# Mutating a nanobody against a Sphingobacterium XRE family regulator

The target was a DNA-binding XRE family transcriptional regulator from Sphingobacterium, or possibly one domain of it: MKIGNTIKGLRKSQGLNQSELSEKAGITQTALSQIEGNKKFPSQNTLEAISAALGVTNAAIYIMSATVDDVPAENRETFKKVYPSLKNMLEELFIS

The starting binder was a 112-residue nanobody (VHH): EVQLVESGGGLVQAGGSLRLSCVASGITVSTARMAWYRQPPGNERDWVATIHRSNIRYADSVKGRFTVSRDNAKNTLYLQMNSLEPEDTATYYCWDVSNDIWGQGTLVTVSS

Folding the sequences together gives this model.
């Protein structure tokens, strides 16, 4: 699971740079950079602040962050084939 | 497998118009969070617009001149660019935000 990729994608889709998002979330740009690079997992409070600044929930971040490594080996080829469209459907349910 | 293919770039005079297309496969454009980005020569990629469901957002630099639309039957995203300026010269990319898939890009050159 790579929540940093999801946070970065949502930030960029809103046209925000790291300085703008970190300011909205009340964290340092260095902390945001480490989180987006998957070098540091945020605390619950930090994730809530980032999610709120992006206009989403923690649940939305988690649901969107699944990778092939999160899936049993026998299901990984199916995951690669199906998940991109499924992910877009889940996004529709959890992000307005 | 998700694939995005941009087309419609070319050379155009300042004040002119172009329409870019992004044909998608492996996802449904009508529900996906899709974006347009551009990369001016020698510069970083800049956000142009994002569309998700009925919500469309534009960069201030293109607002009022550029319009995003979709053709769901063709699974295609469009970028209509009007009143083009030399500063709009860039390679334009469509992007599936959630899956982090980029197209190959299409070059737009605006001459004065």
């Amino acid at each position: 699971m790579k929540i940093g990729n999801t946070i970065k994608g949502l930030r960029k889709s809103q046209g925000l740079n790291q300085s703008e998002l970190s300011e909205k979330a009340g964290i340092t740009q260095t902390a945001l950079s480490q989180i987006e690079g998957n070098k540091k997992f945020p605390s619950q409070n930090t994730l809530e602040a980032i999610s709120a600044a992006l206009g989403v929930t923690n649940a939305a971040i988690y649901i969107m962050s699944a990778t092939v490594d999160d899936v049993p080996a026998e299901n990984r080829e199916t995951f690669k084939k199906v998940y991109p469209s499924l992910k877009n459907m889940l996004e529709e349910l959890f992000i307005s | 497998e998700v694939q995005l293919v941009e087309s419609g770039g070319g050379l155009v005079q300042a004040g002119g118009s172009l329409r870019l297309s992004c044909v998608a496969s492996g996802i449904t454009v009508s529900t996906a969070r899709m974006a347009w980005y551009r990369q001016p020569p020698g510069n970083e990629r800049d956000w142009v617009a994002t569309i998700h469901r009925s919500n469309i957002r534009y960069a201030d630099s293109v607002k009022g001149r550029f319009t995003v639309s979709r053709d769901n039957a063709k699974n295609t995203l469009y970028l209509q660019m009007n009143s083009l300026e030399p500063e709009d010269t860039a390679t334009y990319y469509c992007w599936d935000v959630s899956n982090d898939i980029w197209g190959q890009g299409t070059l737009v050159t605006v001459s004065s």

The site had two parts: a helix near the target's N-terminus with the loop after it, G9 to G15, and a helical stretch near its C-terminus, P84 to E92. The binder's Y37, W47, T50, W95 and V97 met the first, while CDR1, R53, S98 and N99 met the second. Numbering runs sequentially along each chain and follows no antibody scheme.

All structures and binding outcomes here were computed, and none was measured in an assay. Each round mutated the best design so far, called the parent.

## Round 1: I27L

Set against the parent, I27L was predicted to bind about equally well. In the binder's CDR1, I27 had packed on target P84, whereas leucine only grazed N88. Losing that contact at no apparent cost suggested it contributed little. The parent was kept.

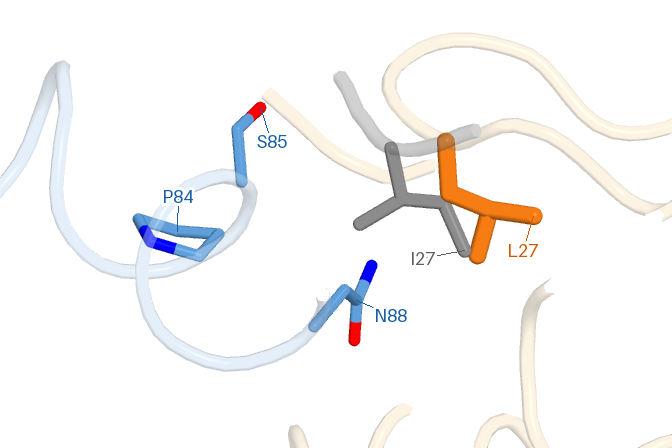
I27L near target P84, S85 and N88, with the old side chain in gray, the new one in orange and target residues in blue. Throughout, dashed lines are the polar contacts of just the one model drawn; the text follows the consensus of the predictions, so the two can differ.

## Round 2: V97I/N99I

Following V97I/N99I, predicted binding was far weaker. In CDR3, V97 had packed on target G9 and S13, while N99 had packed on P84 and hydrogen-bonded to its backbone. The variant could not be placed reliably on the target. One mutation added bulk and the other removed a polar group, but this round could not separate their effects.

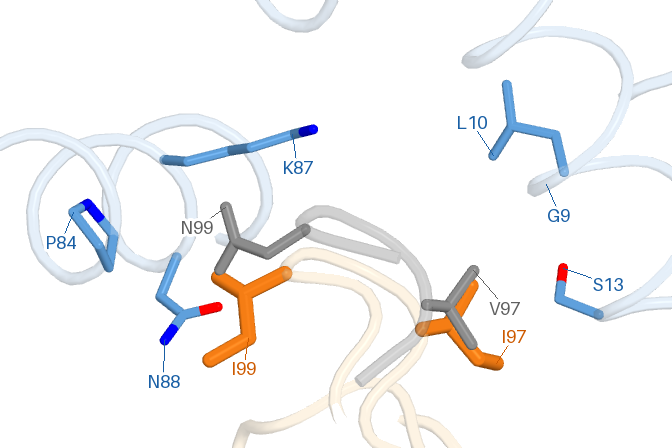
V97I/N99I with target G9, L10, S13, P84, K87 and N88.

## Round 3: G26D

With G26D present, the binder's modelled hold on the target stayed about the same. This CDR1 position hydrogen-bonded to target S85 through its own backbone, and aspartate preserved the bond. A main-chain contact can survive a change of side chain, which probably explained the tolerance. G26 stayed.

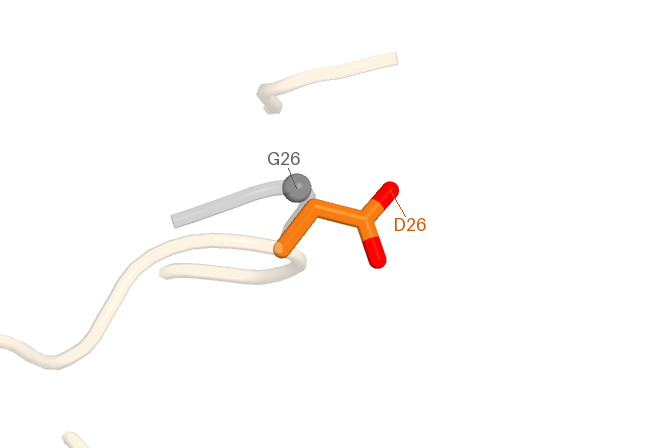
G26D, with no target residue close enough to be drawn.

## Round 4: R33S/V97Q

The R33S/V97Q variant was judged a far worse binder in the prediction. Serine could not replace the salt bridge from R33 in CDR1 to target E91, and glutamine put a longer, polar side chain where V97 had rested on G9 and S13. No convincing complex emerged, and either mutation might have been responsible.

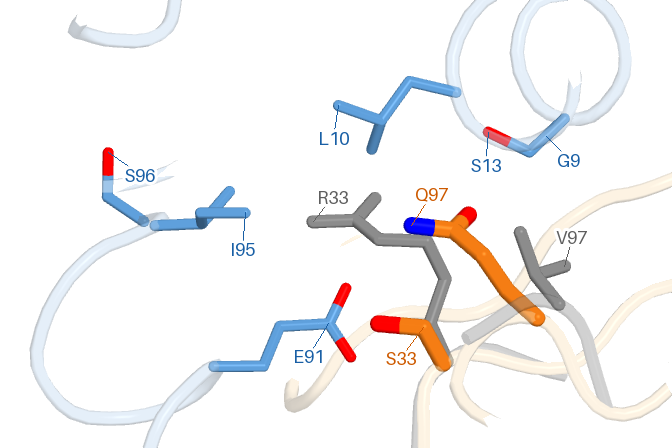
R33S/V97Q laid onto the parent's pose, with target G9, L10, S13, E91, I95 and S96.

## Round 5: N99D

After N99D, the binder was predicted to bind far more weakly, and its position on the target became uncertain. Aspartate has nearly the shape of asparagine, but it is charged and its side chain cannot donate a hydrogen bond. If the N99 amide had been donating to the backbone carbonyl of target P84, the mutation would have left two acceptors facing each other.

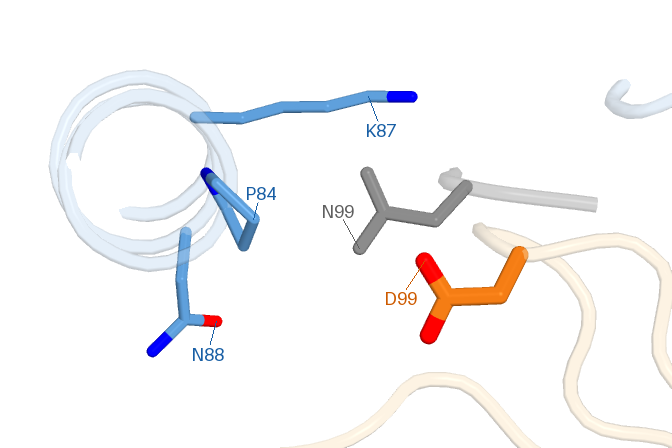
N99D beside target P84, K87 and N88.

## Round 6: V97I

With V97I alone, the computed hold loosened drastically, and no dependable binding mode remained. Valine had lain against target G9 and S13, one helical turn apart. Glycine lets a partner come right up to the helix backbone, so there was probably no room for even one extra carbon. This mutation was enough to account for round 2.

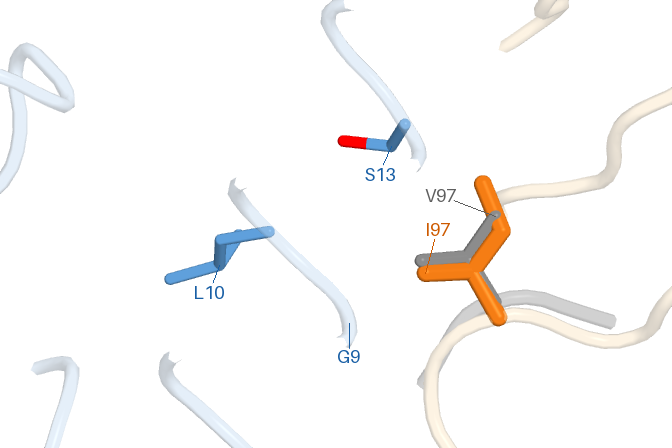
V97I facing target G9, L10 and S13.

## Round 7: T31N

Compared with the parent, T31N was predicted to bind far better. In CDR1, threonine had packed on target E92, while asparagine lightly touched N88, M89 and E92. Elsewhere, binder H52 gained packing on the target's last residue, S96, and R53 lost its salt bridge to E92.

Asparagine's own contacts were too faint to explain so large a gain. It may have let the neighbouring CDR2 settle better against the target's C-terminus. T31N became the parent.

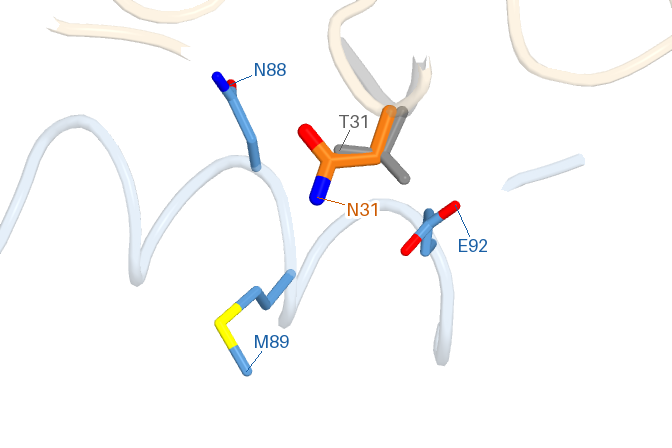
T31N among target N88, M89 and E92.

## Round 8: H52R

Following H52R, the binder was expected to bind more weakly. In CDR2, H52 had packed on target E91 and S96 and hydrogen-bonded to the S96 backbone. Arginine packed on E91, formed a salt bridge with it and bonded to the backbones of E91, I95 and S96. The R53 bridge to E92 also returned.

However, the packing on S96 disappeared, as did a bond from binder R33 to the S96 backbone. The added polar contacts apparently did not make up for the fit of the ring, and H52 stayed.

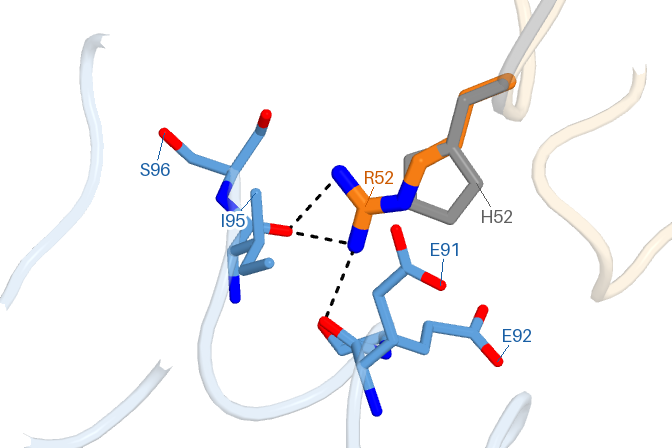
H52R with target E91, E92, I95 and S96.

## Round 9: V97Q

With V97Q present, the predicted hold was far looser, and the binder found no credible placement. Like isoleucine, glutamine is larger than valine, and it also brought an amide to the close contact with target G9 and S13. Both substitutions pointed to a tight space. The result also meant that round 4 could not be pinned on R33S.

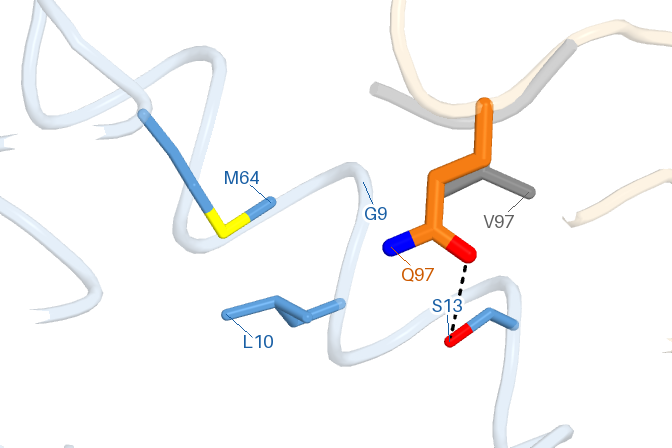
V97Q near target G9, L10, S13 and M64.

## Round 10: R57K/S98R

The R57K/S98R variant came out far worse than the parent in predicted binding. In CDR2, R57 had only brushed target Q14, and lysine made no lasting contact. In CDR3, S98 had packed on K87, bonded to it through the binder's backbone, and hydrogen-bonded to E91. Arginine gave up K87 to pack on E91 and form salt bridges with E91 and E92.

Binder H52 and R53 gained polar contacts with E92, but R33 lost its packing and salt bridge with E91, and V2 left P84. R98 plausibly displaced R33, although neither mutation was tested alone.

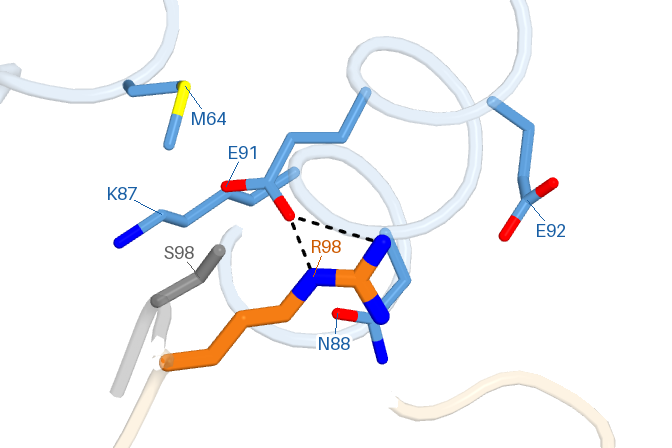
S98R with target M64, K87, N88, E91 and E92.

## Round 11: H52S

After H52S, modelled binding was weaker. Serine barely reached target E92 and S96, losing histidine's packing and its bond to the S96 backbone. Binder A32 gained packing on N88, but V97 came off G9. Serine was probably too short to fill the ring's place.

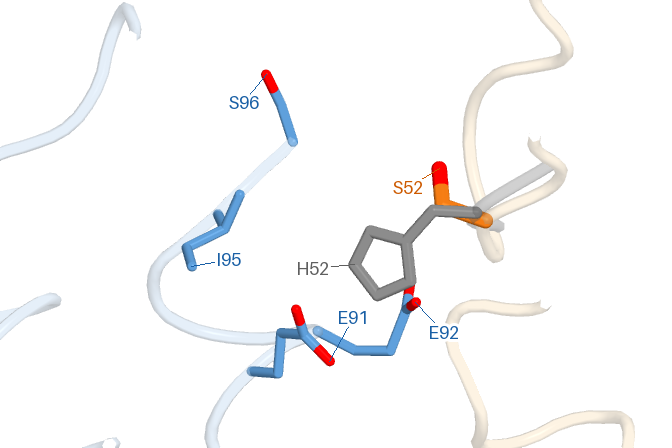
H52S beside target E91, E92, I95 and S96.

## Round 12: R57N/N99I

With R57N/N99I, the binder's computed hold fell away sharply, leaving no trustworthy model of the complex. R57 had had only a marginal contact with target Q14, whereas N99 had both packed on and bonded to P84. Isoleucine, like aspartate, lacks a side-chain donor, which made N99I the likelier cause, though it was not isolated.

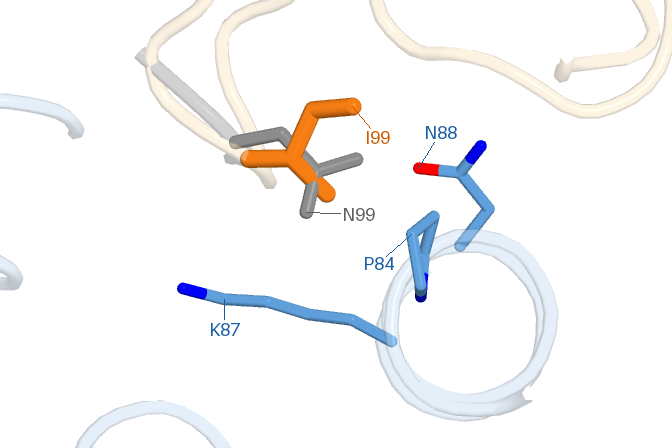
N99I near target P84, K87 and N88.

## Round 13: H52N

Against the parent, H52N was predicted to bind far worse. Asparagine can mimic some of histidine's hydrogen bonding, but here it only skimmed target I95 and S96, and binder R33 again lost its bond to the S96 backbone. All three replacements had given up packing on S96, suggesting that the ring's shape mattered. The contacts did not clearly explain why asparagine fared worse than serine.

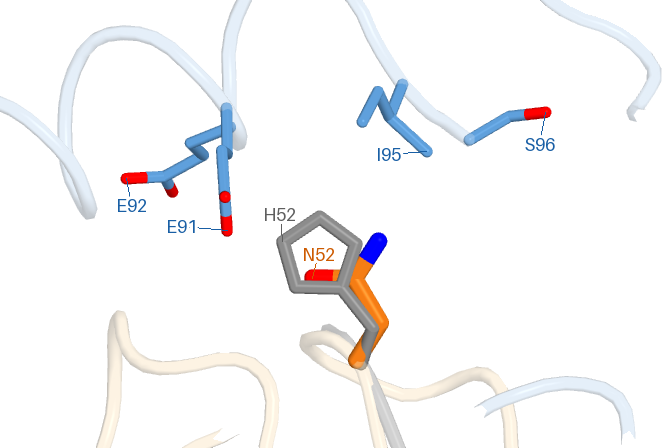
H52N with target E91, E92, I95 and S96.

## Round 14: S98A

Following S98A, the binder was predicted to bind more strongly. Alanine kept the packing on target K87 and the backbone-mediated bond to it, but lost serine's hydrogen bond to E91. Binder A32 gained packing on N88.

The hydroxyl was evidently dispensable, perhaps because its bond did not repay the cost of shedding water. A methyl group may simply have suited the aliphatic stem of K87. S98A was carried forward alongside T31N.

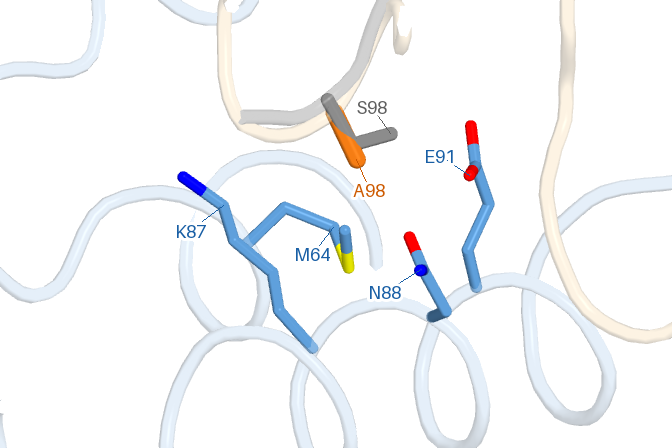
S98A among target M64, K87, N88 and E91.

## Round 15: H52R

With H52R placed in the new parent, the expected hold loosened again. Arginine bonded to the backbones of target E91, E92 and I95 and packed on E92, and the R53 salt bridge to E92 reappeared. Histidine's contacts with S96 were gone. In a second background, then, extra hydrogen bonds did not appear to compensate for the ring, and H52 was retained.

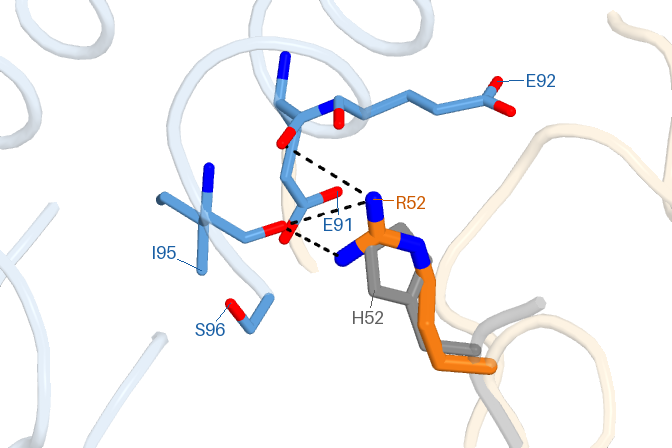
H52R in the S98A background, with target E91, E92, I95 and S96.

## Round 16: R53I/R57T

The R53I/R57T variant was judged better than the parent in predicted binding. R53 had hydrogen-bonded to the backbone of target E92, whereas isoleucine packed on that residue. Threonine at 57 gave up the faint touch on Q14 and had no stable contact of its own. Binder N31 gained a hydrogen bond to E92, while A32 left N88.

A compact hydrophobic side chain can lie along the carbons of a glutamate, and this may have freed the carboxylate for N31. Because the two mutations came together, neither could take sole credit. Both entered the parent.

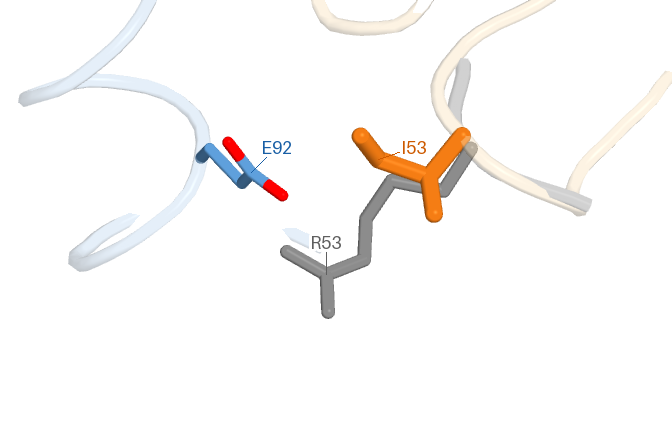
R53I against target E92.

## Round 17: I53V

After I53V, the binder was modelled to bind about as strongly as before. Valine packed on target E92 just as isoleucine had, so the additional carbon seemed unimportant here, in contrast to position 97. The parent kept I53.

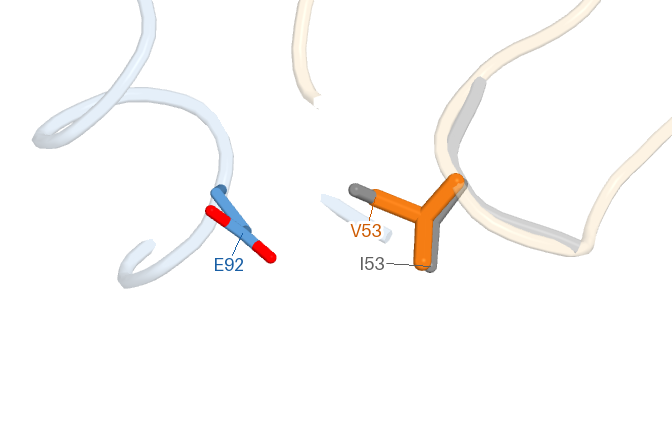
I53V against target E92.

## Round 18: T50E

With T50E present, the predicted hold was far weaker, and the binder could no longer be positioned with confidence. In CDR2, T50 had packed on target S13 and hydrogen-bonded to its backbone. Glutamate is longer and has no hydroxyl to donate, and it probably pushed a negative charge toward the exposed carbonyls at the helix's end.

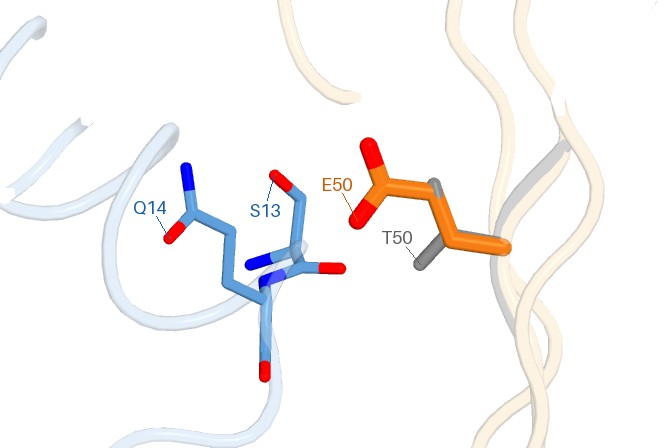
T50E laid onto the parent's pose, with target S13 and Q14.

## Round 19: N31T

Measured against its parent by prediction, the N31T reversion bound worse. In that parent, N31 had packed on target N88 and hydrogen-bonded to E92, whereas threonine only packed on E92. The amide's longer reach probably let it engage both residues. This agreed with round 7, and N31 stayed.

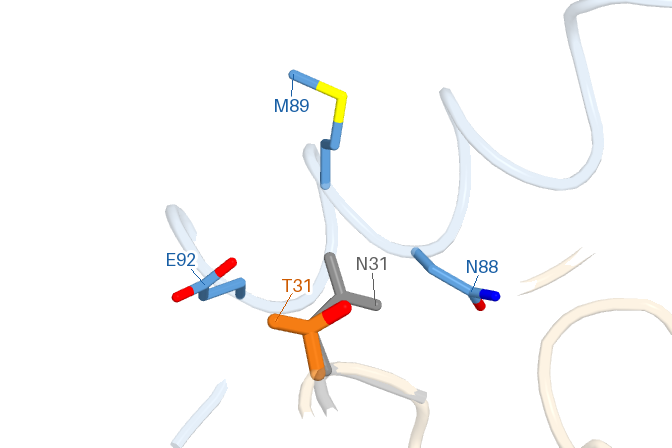
N31T with target N88, M89 and E92.

## The best design

The best design was the round 16 variant, T31N/R53I/R57T/S98A. It was predicted to bind far better than the start, with a confidently modelled interface.

Its sequence was: EVQLVESGGGLVQAGGSLRLSCVASGITVSNARMAWYRQPPGNERDWVATIHISNITYADSVKGRFTVSRDNAKNTLYLQMNSLEPEDTATYYCWDVANDIWGQGTLVTVSS

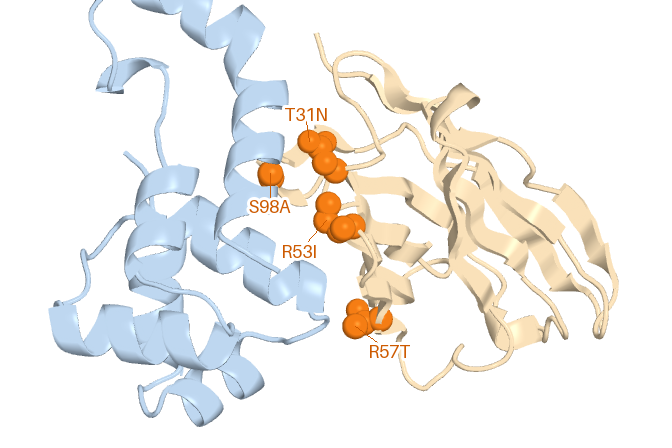
The whole final complex, with the target in pale blue, the binder in pale orange and the side chains that differ from the start as orange spheres.

## What this target wants from a binder

At the target's N-terminal helix, the predictions favored a close fit: valine at binder position 97 against G9 and S13, and threonine at 50 bonding to the S13 backbone. Larger side chains at 97 and glutamate at 50 were strongly disfavored. Binder Y37, W47 and W95 completed this patch, though they were never varied.

Along the C-terminal stretch, they favored asparagine at 99 for the P84 backbone, a small alanine at 98 against K87, asparagine at 31 between N88 and E92, and histidine at 52 against E91 and S96. Isoleucine and valine served about equally at 53 on E92, although isoleucine's gain over arginine was seen only together with R57T. Binder R33 paired with E91 in the best design, but its contribution was not isolated. Positions 26 and 27 tolerated the substitutions tried.

The predictions argued against aspartate at 99 and against replacing the H52 ring. They also gave no support to chasing E91 and E92 with more positive charge: every variant that introduced an arginine there was predicted to bind worse, despite its new salt bridges.